# Mutating an antibody Fv against a DUF1801 domain-containing protein

The target was a DUF1801 domain-containing protein from Micrococcaceae.

Target sequence: MHSIIRESAPSLEPIVRWGLPFYVKDGQDVCYIKPDKEYLVFGFGEVVNPIQEEGAHMHPVAWTITSLDEATEATIRGLVEKAVS

Starting heavy and light chains, each numbered sequentially: VH: QVQLLESGGKLVKPGGSLRLSCAASGFTLSDYGMIWIRQAPGKGLEWISYINAEYDFKIYADSLMGRFTISRDNAKNSLYLQMNSLRTEDTAVYYCARVTMEIIDEDYDIQYVDHWGQGTLVTVSS VL: DIVMTQSPLSLPVTPGEPASISCRSSQSVVDNYGNNWLEWYLQKPGQSPQLLIYLASNRFSGVPDRFSGSGSGTDFTLKISRVEAEDAGVYYCMQDRYLPYTFGGGTKVEIK

In silico complex, binder last:
């Protein structure tokens, strides 16, 4: 997971916040990884909204990942690339 | 009294494997982030790995990814570093160290490495 | 990776006199809350490193008040107001704002 984010957005700088990896640009949190017992959470920083529809009242900001397969990796790479563009 | 005691350092041949131990006393290891740091002879200090307190999230220095594994056994209050495919440039004194996190408010925390073990020497040579 | 540069490399000091050690980072280690993620450690001969100063200026518990840290952004200083014999050893700065965490090359303080 860490390597996927670093490869997709090498401009992001990894830090530790709350004991968790956060990936920042210009001091702002872009995304983070939160491991759990059976799952991994990938989420965006508070001010990041790379998936938005004009006029939408709900925006996806975090995902629970149950398996890190090729399709899931590709989705995460796309999300990270959008978040930094 | 917080103490960390590394063990397991010895002479190994290139390509070999070695497991280091770090015994913690005076605190509950699972309440803290833990790191491994090494110091090659006559060289500076190099961070190698981090394991967080709550979720056993693990981060490695890029140059060591895939060869080294950090882990802990909470029942033994011990931290481990499994080192595989050892190279001569892995020759160093290896330290474990404790990371303290302080919650400042709902949106902000700080952390710092507050205690180091005594170190254990790993020598990789033919 | 953030390069941490310490000076001087070696610092001979007469007991009772002040000492000053510089540490410079290749990038700012200040966060959005104004804290500088820089620590100072002392490694006495034959011992492991021990924490002196965290977040650039805070003395760790049990550290004598003759030790003080200052600086901001990329430029940091450790001062010892009156050096004592037990202060001999190698002093390291470390940044822990960004992964990988990186250390300065060390400053060896010798008592003359």
């Amino acid at each position: 997971m860490h390597s996927i984010i670093r490869e997709s957005a090498p401009s992001l700088e990894p830090i530790v916040r709350w004991g968790l990896p956060f990936y920042v640009k210009d001091g702002q949190d872009v995304c983070y990884i939160k491991p759990d017992k059976e799952y991994l959470v990938f989420g965006f920083g508070e001010v990041v909204n790379p998936i938005q529809e004009e006029g939408a009242h709900m925006h996806p900001v975090a995902w629970t990942i149950t398996s890190l397969d090729e399709a899931t990796e590709a989705t995460i790479r796309g999300l990270v690339e959008k978040a930094v563009s | 009294q917080v103490q960390l005691l590394e063990s397991g350092g010895k002479l190994v041949k290139p390509g070999g494997s070695l497991r280091l131990s770090c015994a913690a006393s005076g605190f509950t290891l699972s309440d803290y982030g833990m790191i491994w740091i090494r110091q090659a002879p006559g060289k500076g200090l190099e961070w190698i790995s981090y394991i967080n307190a709550e979720y056993d999230f693990k981060i490695y220095a890029d140059s060591l990814m895939g060869r080294f594994t950090i882990s802990r056994d909470n029942a033994k209050n011990s931290l481990y570093l499994q080192m595989n495919s050892l190279r001569t440039e892995d020759t160093a004194v290896y330290y474990c160290a404790r990371v303290t996190m302080e919650i400042i408010d709902e949106d902000y925390d700080i952390q710092y490495v507050d205690h180091w073990g005594q170190g254990t020497l790993v020598t990789v040579s033919s | 990776d953030i390069v941490m540069t310490q000076s001087p490399l070696s610092l001979p000091v007469t007991p009772g006199e002040p000492a000053s050690i510089s540490c410079r980072s290749s990038q700012s280690v200040v966060d959005n809350y104004g804290n500088n993620w820089l620590e100072w450690y002392l490694q006495k001969p034959g011992q492991s490193p021990q924490l002196l100063i965290y977040l650039a200026s805070n003395r760790f518990s049990g550290v004598p008040d003759r030790f003080s840290g200052s600086g901001s952004g990329t430029d940091f200083t450790l001062k010892i107001s009156r050096v004592e014999a037990e202060d001999a050893g190698v002093y390291y700065c470390m940044q822990d704002r960004y992964l990988p965490y990186t250390f300065g090359g060390g400053t060896k303080v010798e008592i003359k």

All structures and outcomes described here were predicted by a structural model and have not been verified by experiment.

## Candidate 1: light chain, Y to K at position 98

Mutating Y to K at light position 98 gave a predicted loss against the starting design, which remained the running best. Light Y98, in CDR-L3, had rested against target E13 and I15. With lysine there, the model could not place the antibody reliably, so the new contacts were unknown. The ring may have offered a packing surface that a flexible side chain lacked.

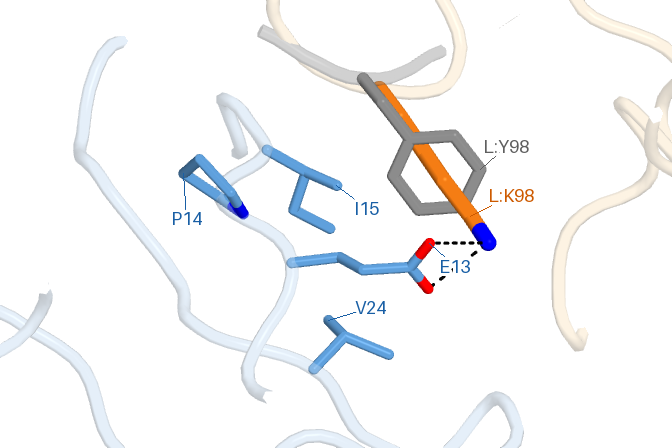
Y to K at light position 98 is shown with the old side chain in gray, the new one in orange, and target E13, P14, I15 and V24 in blue. Only one of the repeated predictions is pictured each time, with dashes for its possible hydrogen bonds; the text counts only contacts that most of the models share.

## Candidate 2: heavy chain, Y to D at position 108

With Y to D at heavy position 108, the candidate outperformed the starting design in silico and became the running best. Both residues at this CDR-H3 position only grazed target W18, and the differences appeared in CDR-H2. Heavy Y55 traded target L20 and K34 for D36 and K37, heavy F57 gained target I33, and heavy N52 stopped packing against target G19. The benefit may have been indirect, since the local contacts did not explain it.

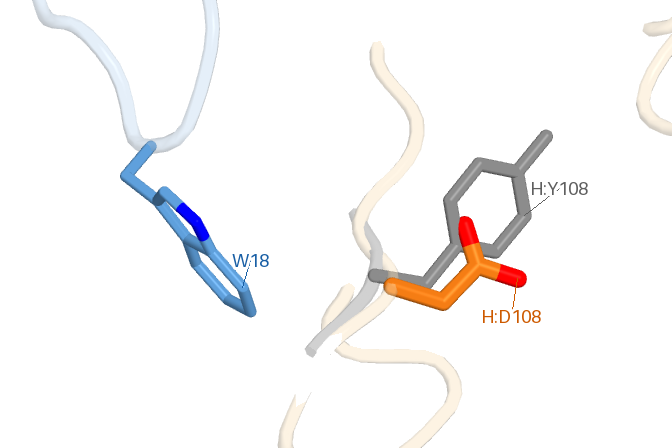
Y to D at heavy position 108 is shown beside target W18.

## Candidate 3: light chain, Y to K at position 98

Y to K at light position 98, now made alongside heavy D108, came out behind the running best in the prediction and was dropped. The lysine lay against target E13 and I15, as tyrosine had, and added a salt bridge to E13. An exposed charge pair often yields little because both partners must shed water, and this one apparently did not make up for the missing ring.

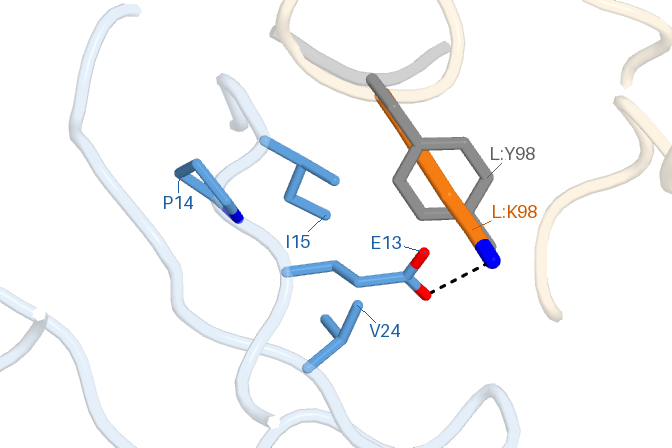
Y to K at light position 98 is shown with target E13, P14, I15 and V24.

## Candidate 4: heavy chain, I to P at position 104

The mutation I to P at heavy position 104 made the antibody less likely to bind, by the model, and was not kept. Neither residue touched the target consistently, but other CDR-H3 contacts disappeared: heavy M101 left target W18, heavy Q111 left target V16, and heavy D107 lost its backbone hydrogen bond to target R17. Proline restricts the backbone and probably reshaped the loop that presented these residues.

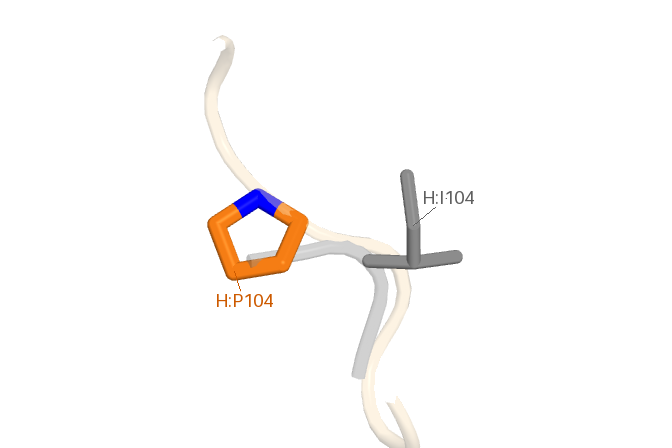
I to P at heavy position 104 is shown with no target residue near enough to draw.

## Candidate 5: heavy chain, Y to F at position 55

Changing Y to F at heavy position 55 left the prediction about level, and the running best stood. This CDR-H2 ring lay against target P35, D36 and K37 with or without its hydroxyl, which suggested that the ring supplied the useful contact. Nearby, heavy F57 lost its packing against target I33 and P35 at no evident net cost.

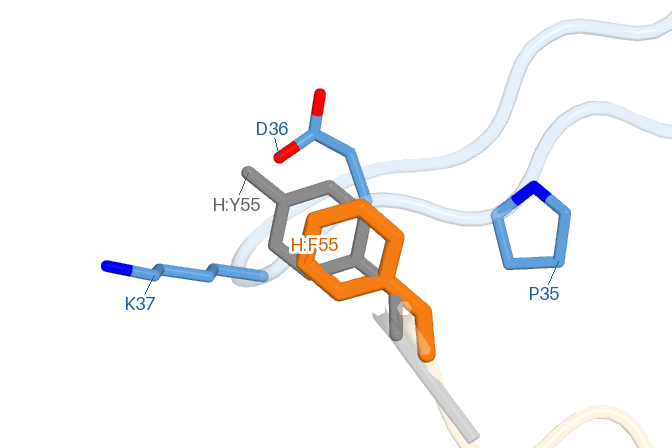
Y to F at heavy position 55 is shown with target P35, D36 and K37.

## Candidate 6: heavy chain, Q to V at position 111

The candidate carrying Q to V at heavy position 111 underperformed in silico and was set aside. Glutamine had reached from CDR-H3 to target V16, whereas valine made no lasting contact. Although valine is the more hydrophobic residue, it was probably too short to span the gap.

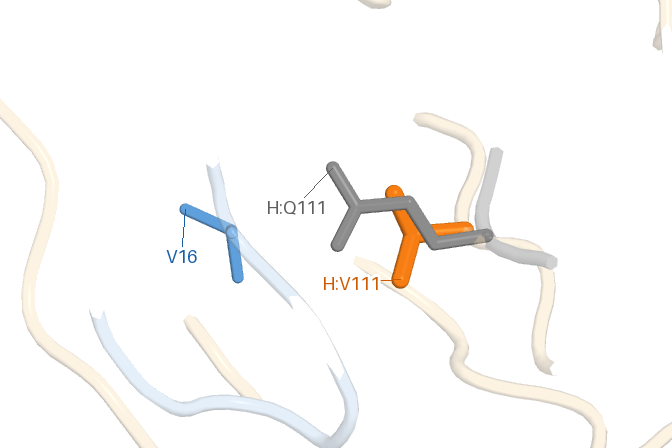
Q to V at heavy position 111 is shown beside target V16.

## Candidate 7: heavy chain, D to P at position 109

Mutating D to P at heavy position 109 caused a large predicted loss, so aspartate stayed. From CDR-H3, heavy D109 had packed against target R17 and W18 and hydrogen bonded to the backbone of W18. The proline variant yielded no trustworthy arrangement of the complex. Proline has neither a polar side chain nor a backbone NH, so it may have both removed the bond and distorted the loop.

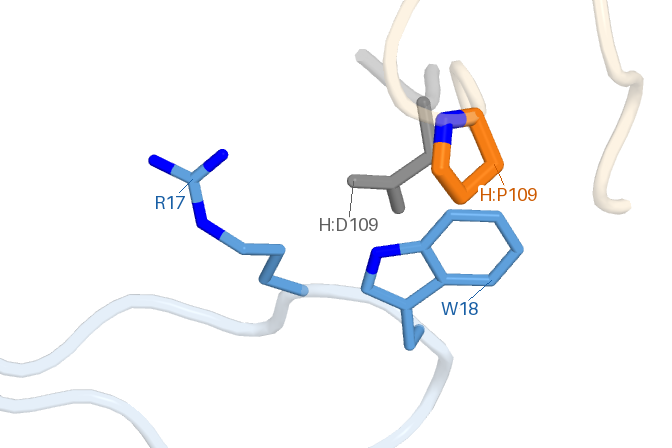
D to P at heavy position 109 is shown with target R17 and W18.

## Candidate 8: heavy chain, I to Y at position 59

With I to Y at heavy position 59, the design came out behind in the prediction and was discarded. The CDR-H2 isoleucine had only brushed target H2, while tyrosine settled against target V16 and P21. Heavy N52 regained packing with target G19, and heavy Y55 returned to target L20 but left D36 and K37. Heavy Q111 also lost target V16. The larger ring seemed to win its contacts at the expense of its neighbors.

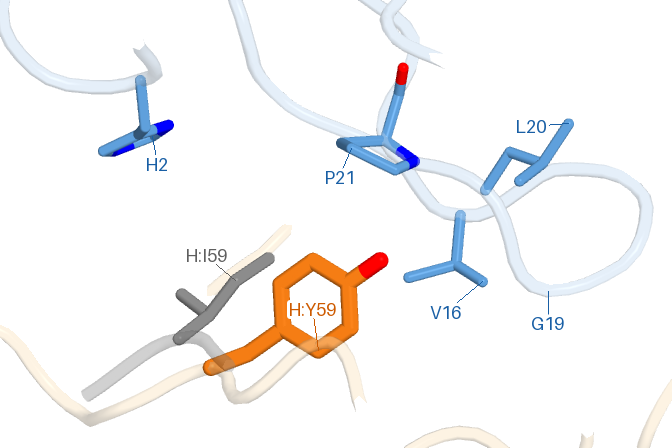
I to Y at heavy position 59 is shown with target H2, V16, G19, L20 and P21.

## Candidate 9: heavy chain, D to T at position 107

D to T at heavy position 107 made no clear difference in silico and was not adopted. The backbone hydrogen bond from this CDR-H3 position to target R17 persisted, so it did not appear to need a negative side chain. Heavy F57 lost contact with target I33, again without apparent penalty.

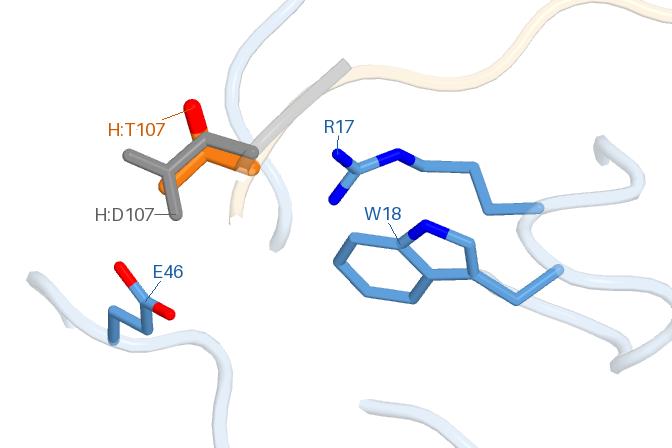
D to T at heavy position 107 is shown with target R17, W18 and E46.

## Candidate 10: heavy chain, Q to H at position 111

The mutation Q to H at heavy position 111 brought a predicted gain and joined heavy D108 in the running best. Histidine packed against target V16 just as glutamine had, so no new partner explained the result. Its flat ring may have provided the reach that valine lacked, with less flexibility than glutamine.

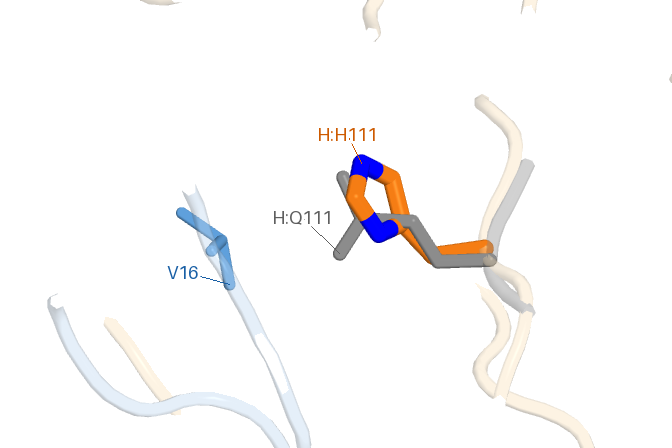
Q to H at heavy position 111 is shown beside target V16.

## Candidate 11: heavy chain, N to F at position 52

Changing N to F at heavy position 52 made the antibody more likely to bind, by the model, and this candidate became the running best. The CDR-H2 asparagine had hydrogen bonded to the backbone of target G19. Phenylalanine gave up that bond and spread across target V16, G19, L20 and P21. Covering this largely nonpolar patch was probably worth more than a hydrogen bond that water could also supply.

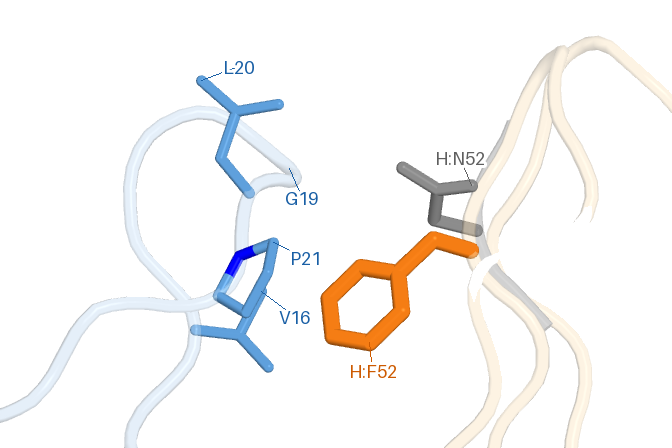
N to F at heavy position 52 is shown with target V16, G19, L20 and P21.

## Candidate 12: heavy chain, D to F at position 107

The candidate with D to F at heavy position 107 roughly tied the running best in the prediction and did not replace it. The backbone hydrogen bond to target R17 survived, although light Q27 lost its hydrogen bond to target E13. Aspartate, threonine and phenylalanine had now behaved alike here, as expected of a position that contributes mainly through its backbone.

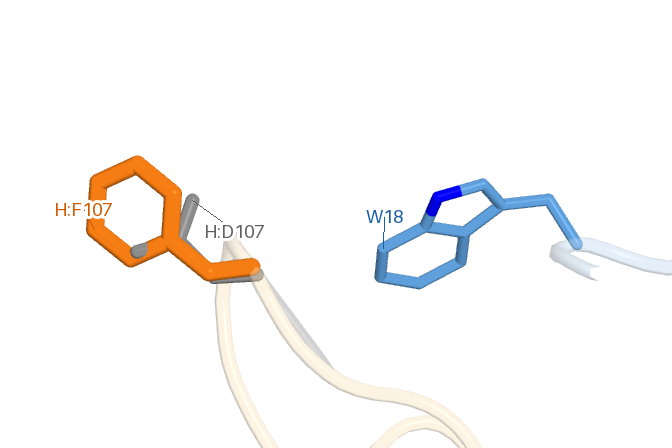
D to F at heavy position 107 is shown beside target W18.

## Candidate 13: heavy chain, I to V at position 103

Mutating I to V at heavy position 103 produced little predicted change, and isoleucine was retained. Both CDR-H3 side chains leaned on target W18. Valine is shorter by a carbon but apparently still gave the indole ring enough nonpolar surface.

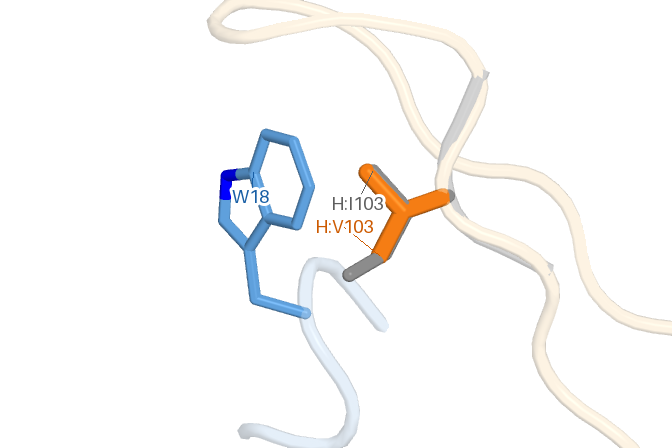
I to V at heavy position 103 is shown beside target W18.

## Candidate 14: light chain, Q to H at position 27

With Q to H at light position 27, the design performed about as well in silico as the running best, which stayed unchanged. The CDR-L1 glutamine had hydrogen bonded to target E13, while histidine had no persistent target contact. As candidate 12 had also suggested, that bond seemed to contribute little.

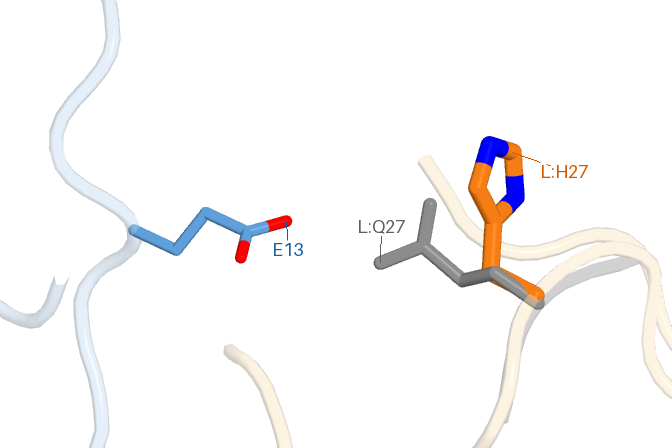
Q to H at light position 27 is shown beside target E13.

## Candidate 15: light chain, Y to L at position 101

Y to L at light position 101 led to a predicted loss and was not carried forward. The CDR-L3 tyrosine had only skimmed target V16, and leucine made no steady contact. So small a difference did not readily explain the outcome. The ring may have supported the neighboring loops or the pairing of the heavy and light chains.

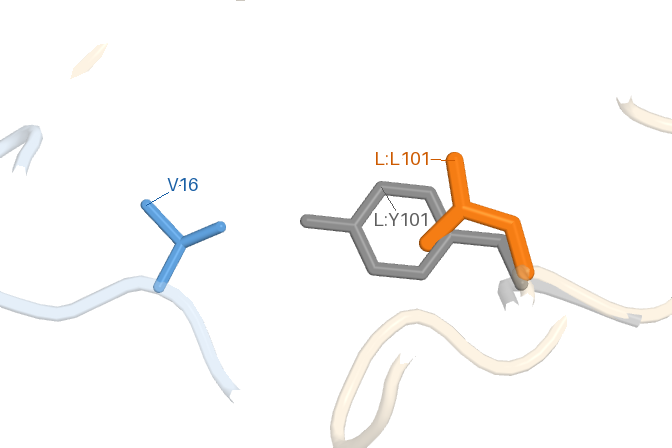
Y to L at light position 101 is shown beside target V16.

## Candidate 16: light chain, Y to W at position 98

The candidate bearing Y to W at light position 98 underperformed the running best in silico, so tyrosine stayed. Tryptophan kept the packing against target E13 and I15 and extended to target V24. Light Q27 lost its bond to target E13, but that loss had been tolerated before, leaving the result unexplained by contacts alone. Together with the lysine candidates, it suggested that the site suited the size and shape of tyrosine.

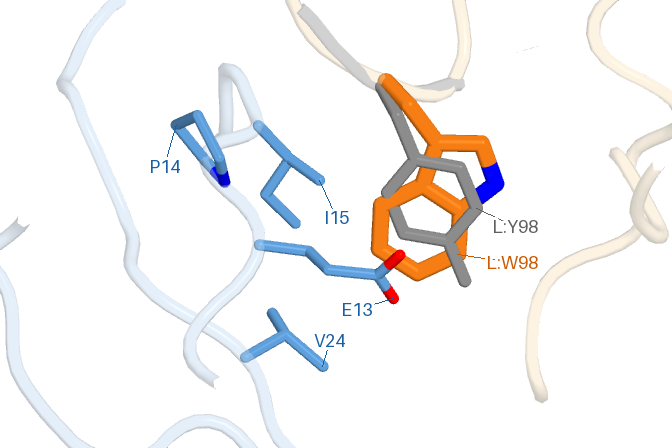
Y to W at light position 98 is shown with target E13, P14, I15 and V24.

## Candidate 17: light chain, L to G at position 99

After mutation of L to G at light position 99, the design came out far behind in the prediction and was rejected. The CDR-L3 leucine had both packed against target P14 and formed a backbone-to-backbone hydrogen bond with it. Glycine kept only the bond. The lost nonpolar contact, perhaps combined with a looser loop, was the likely cause.

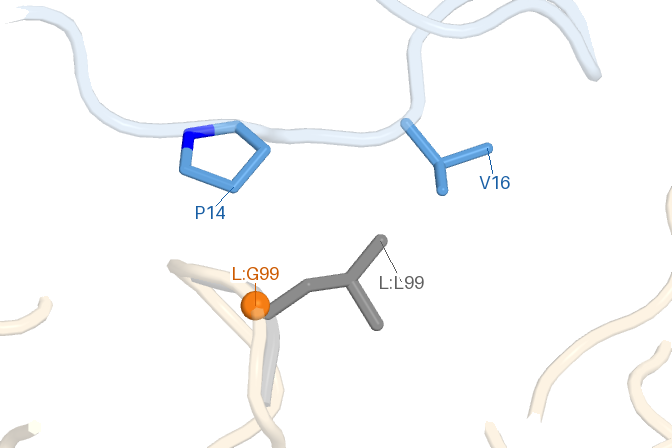
L to G at light position 99 is shown with target P14 and V16.

## The final design

Candidate 11 was the best overall. It carried three heavy chain mutations: Y to D at position 108, Q to H at position 111, and N to F at position 52. It far outperformed the starting design in silico, and its interface was modelled with confidence.

Final sequences: VH: QVQLLESGGKLVKPGGSLRLSCAASGFTLSDYGMIWIRQAPGKGLEWISYIFAEYDFKIYADSLMGRFTISRDNAKNSLYLQMNSLRTEDTAVYYCARVTMEIIDEDDDIHYVDHWGQGTLVTVSS VL: DIVMTQSPLSLPVTPGEPASISCRSSQSVVDNYGNNWLEWYLQKPGQSPQLLIYLASNRFSGVPDRFSGSGSGTDFTLKISRVEAEDAGVYYCMQDRYLPYTFGGGTKVEIK

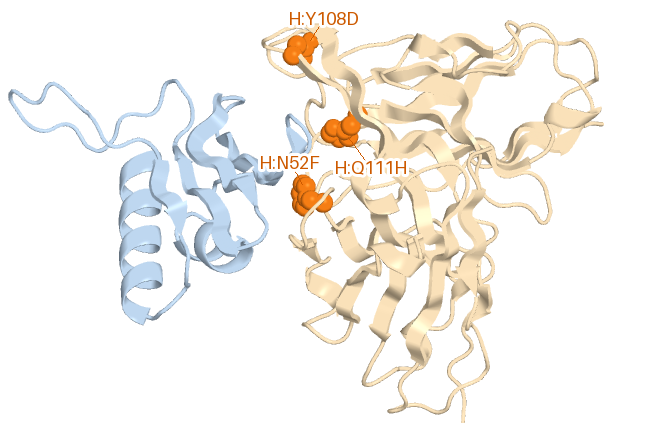
The whole final complex is shown with the target in pale blue, the antibody in pale orange, and the side chains that differ from the start as orange spheres.

## What the predictions favored against this target

The predictions favored nonpolar cover over the target stretch from E13 to P21, combined with backbone hydrogen bonds. Around target V16 they favored rings, with phenylalanine at heavy 52 and histidine at heavy 111 joining heavy Y50. Target W18 was met by heavy M101, by isoleucine or valine at heavy 103, and by heavy D109, which bonded to its backbone. Aspartate was preferred to tyrosine at heavy 108, for reasons that remained unclear. In the light chain, the model preferred tyrosine at 98 against target E13 and I15, leucine at 99 against target P14, and tyrosine at 101.

Other positions were more permissive. Heavy 55 accepted tyrosine or phenylalanine, heavy 107 accepted charged, polar or aromatic side chains, and light 27 could give up its hydrogen bond. The salt bridge from heavy D62 to target R6 and the hydrogen bonds from light N32 and Y33 to target G27 and R17, respectively, were present but untested.

The changes to avoid, by the model, were proline at heavy 104 or 109, smaller side chains such as valine at heavy 111, glycine at light 99 and leucine at light 101, and bulkier ones such as tyrosine at heavy 59 and tryptophan at light 98. An added contact, even the salt bridge from lysine at light 98, was not enough by itself to produce a predicted gain.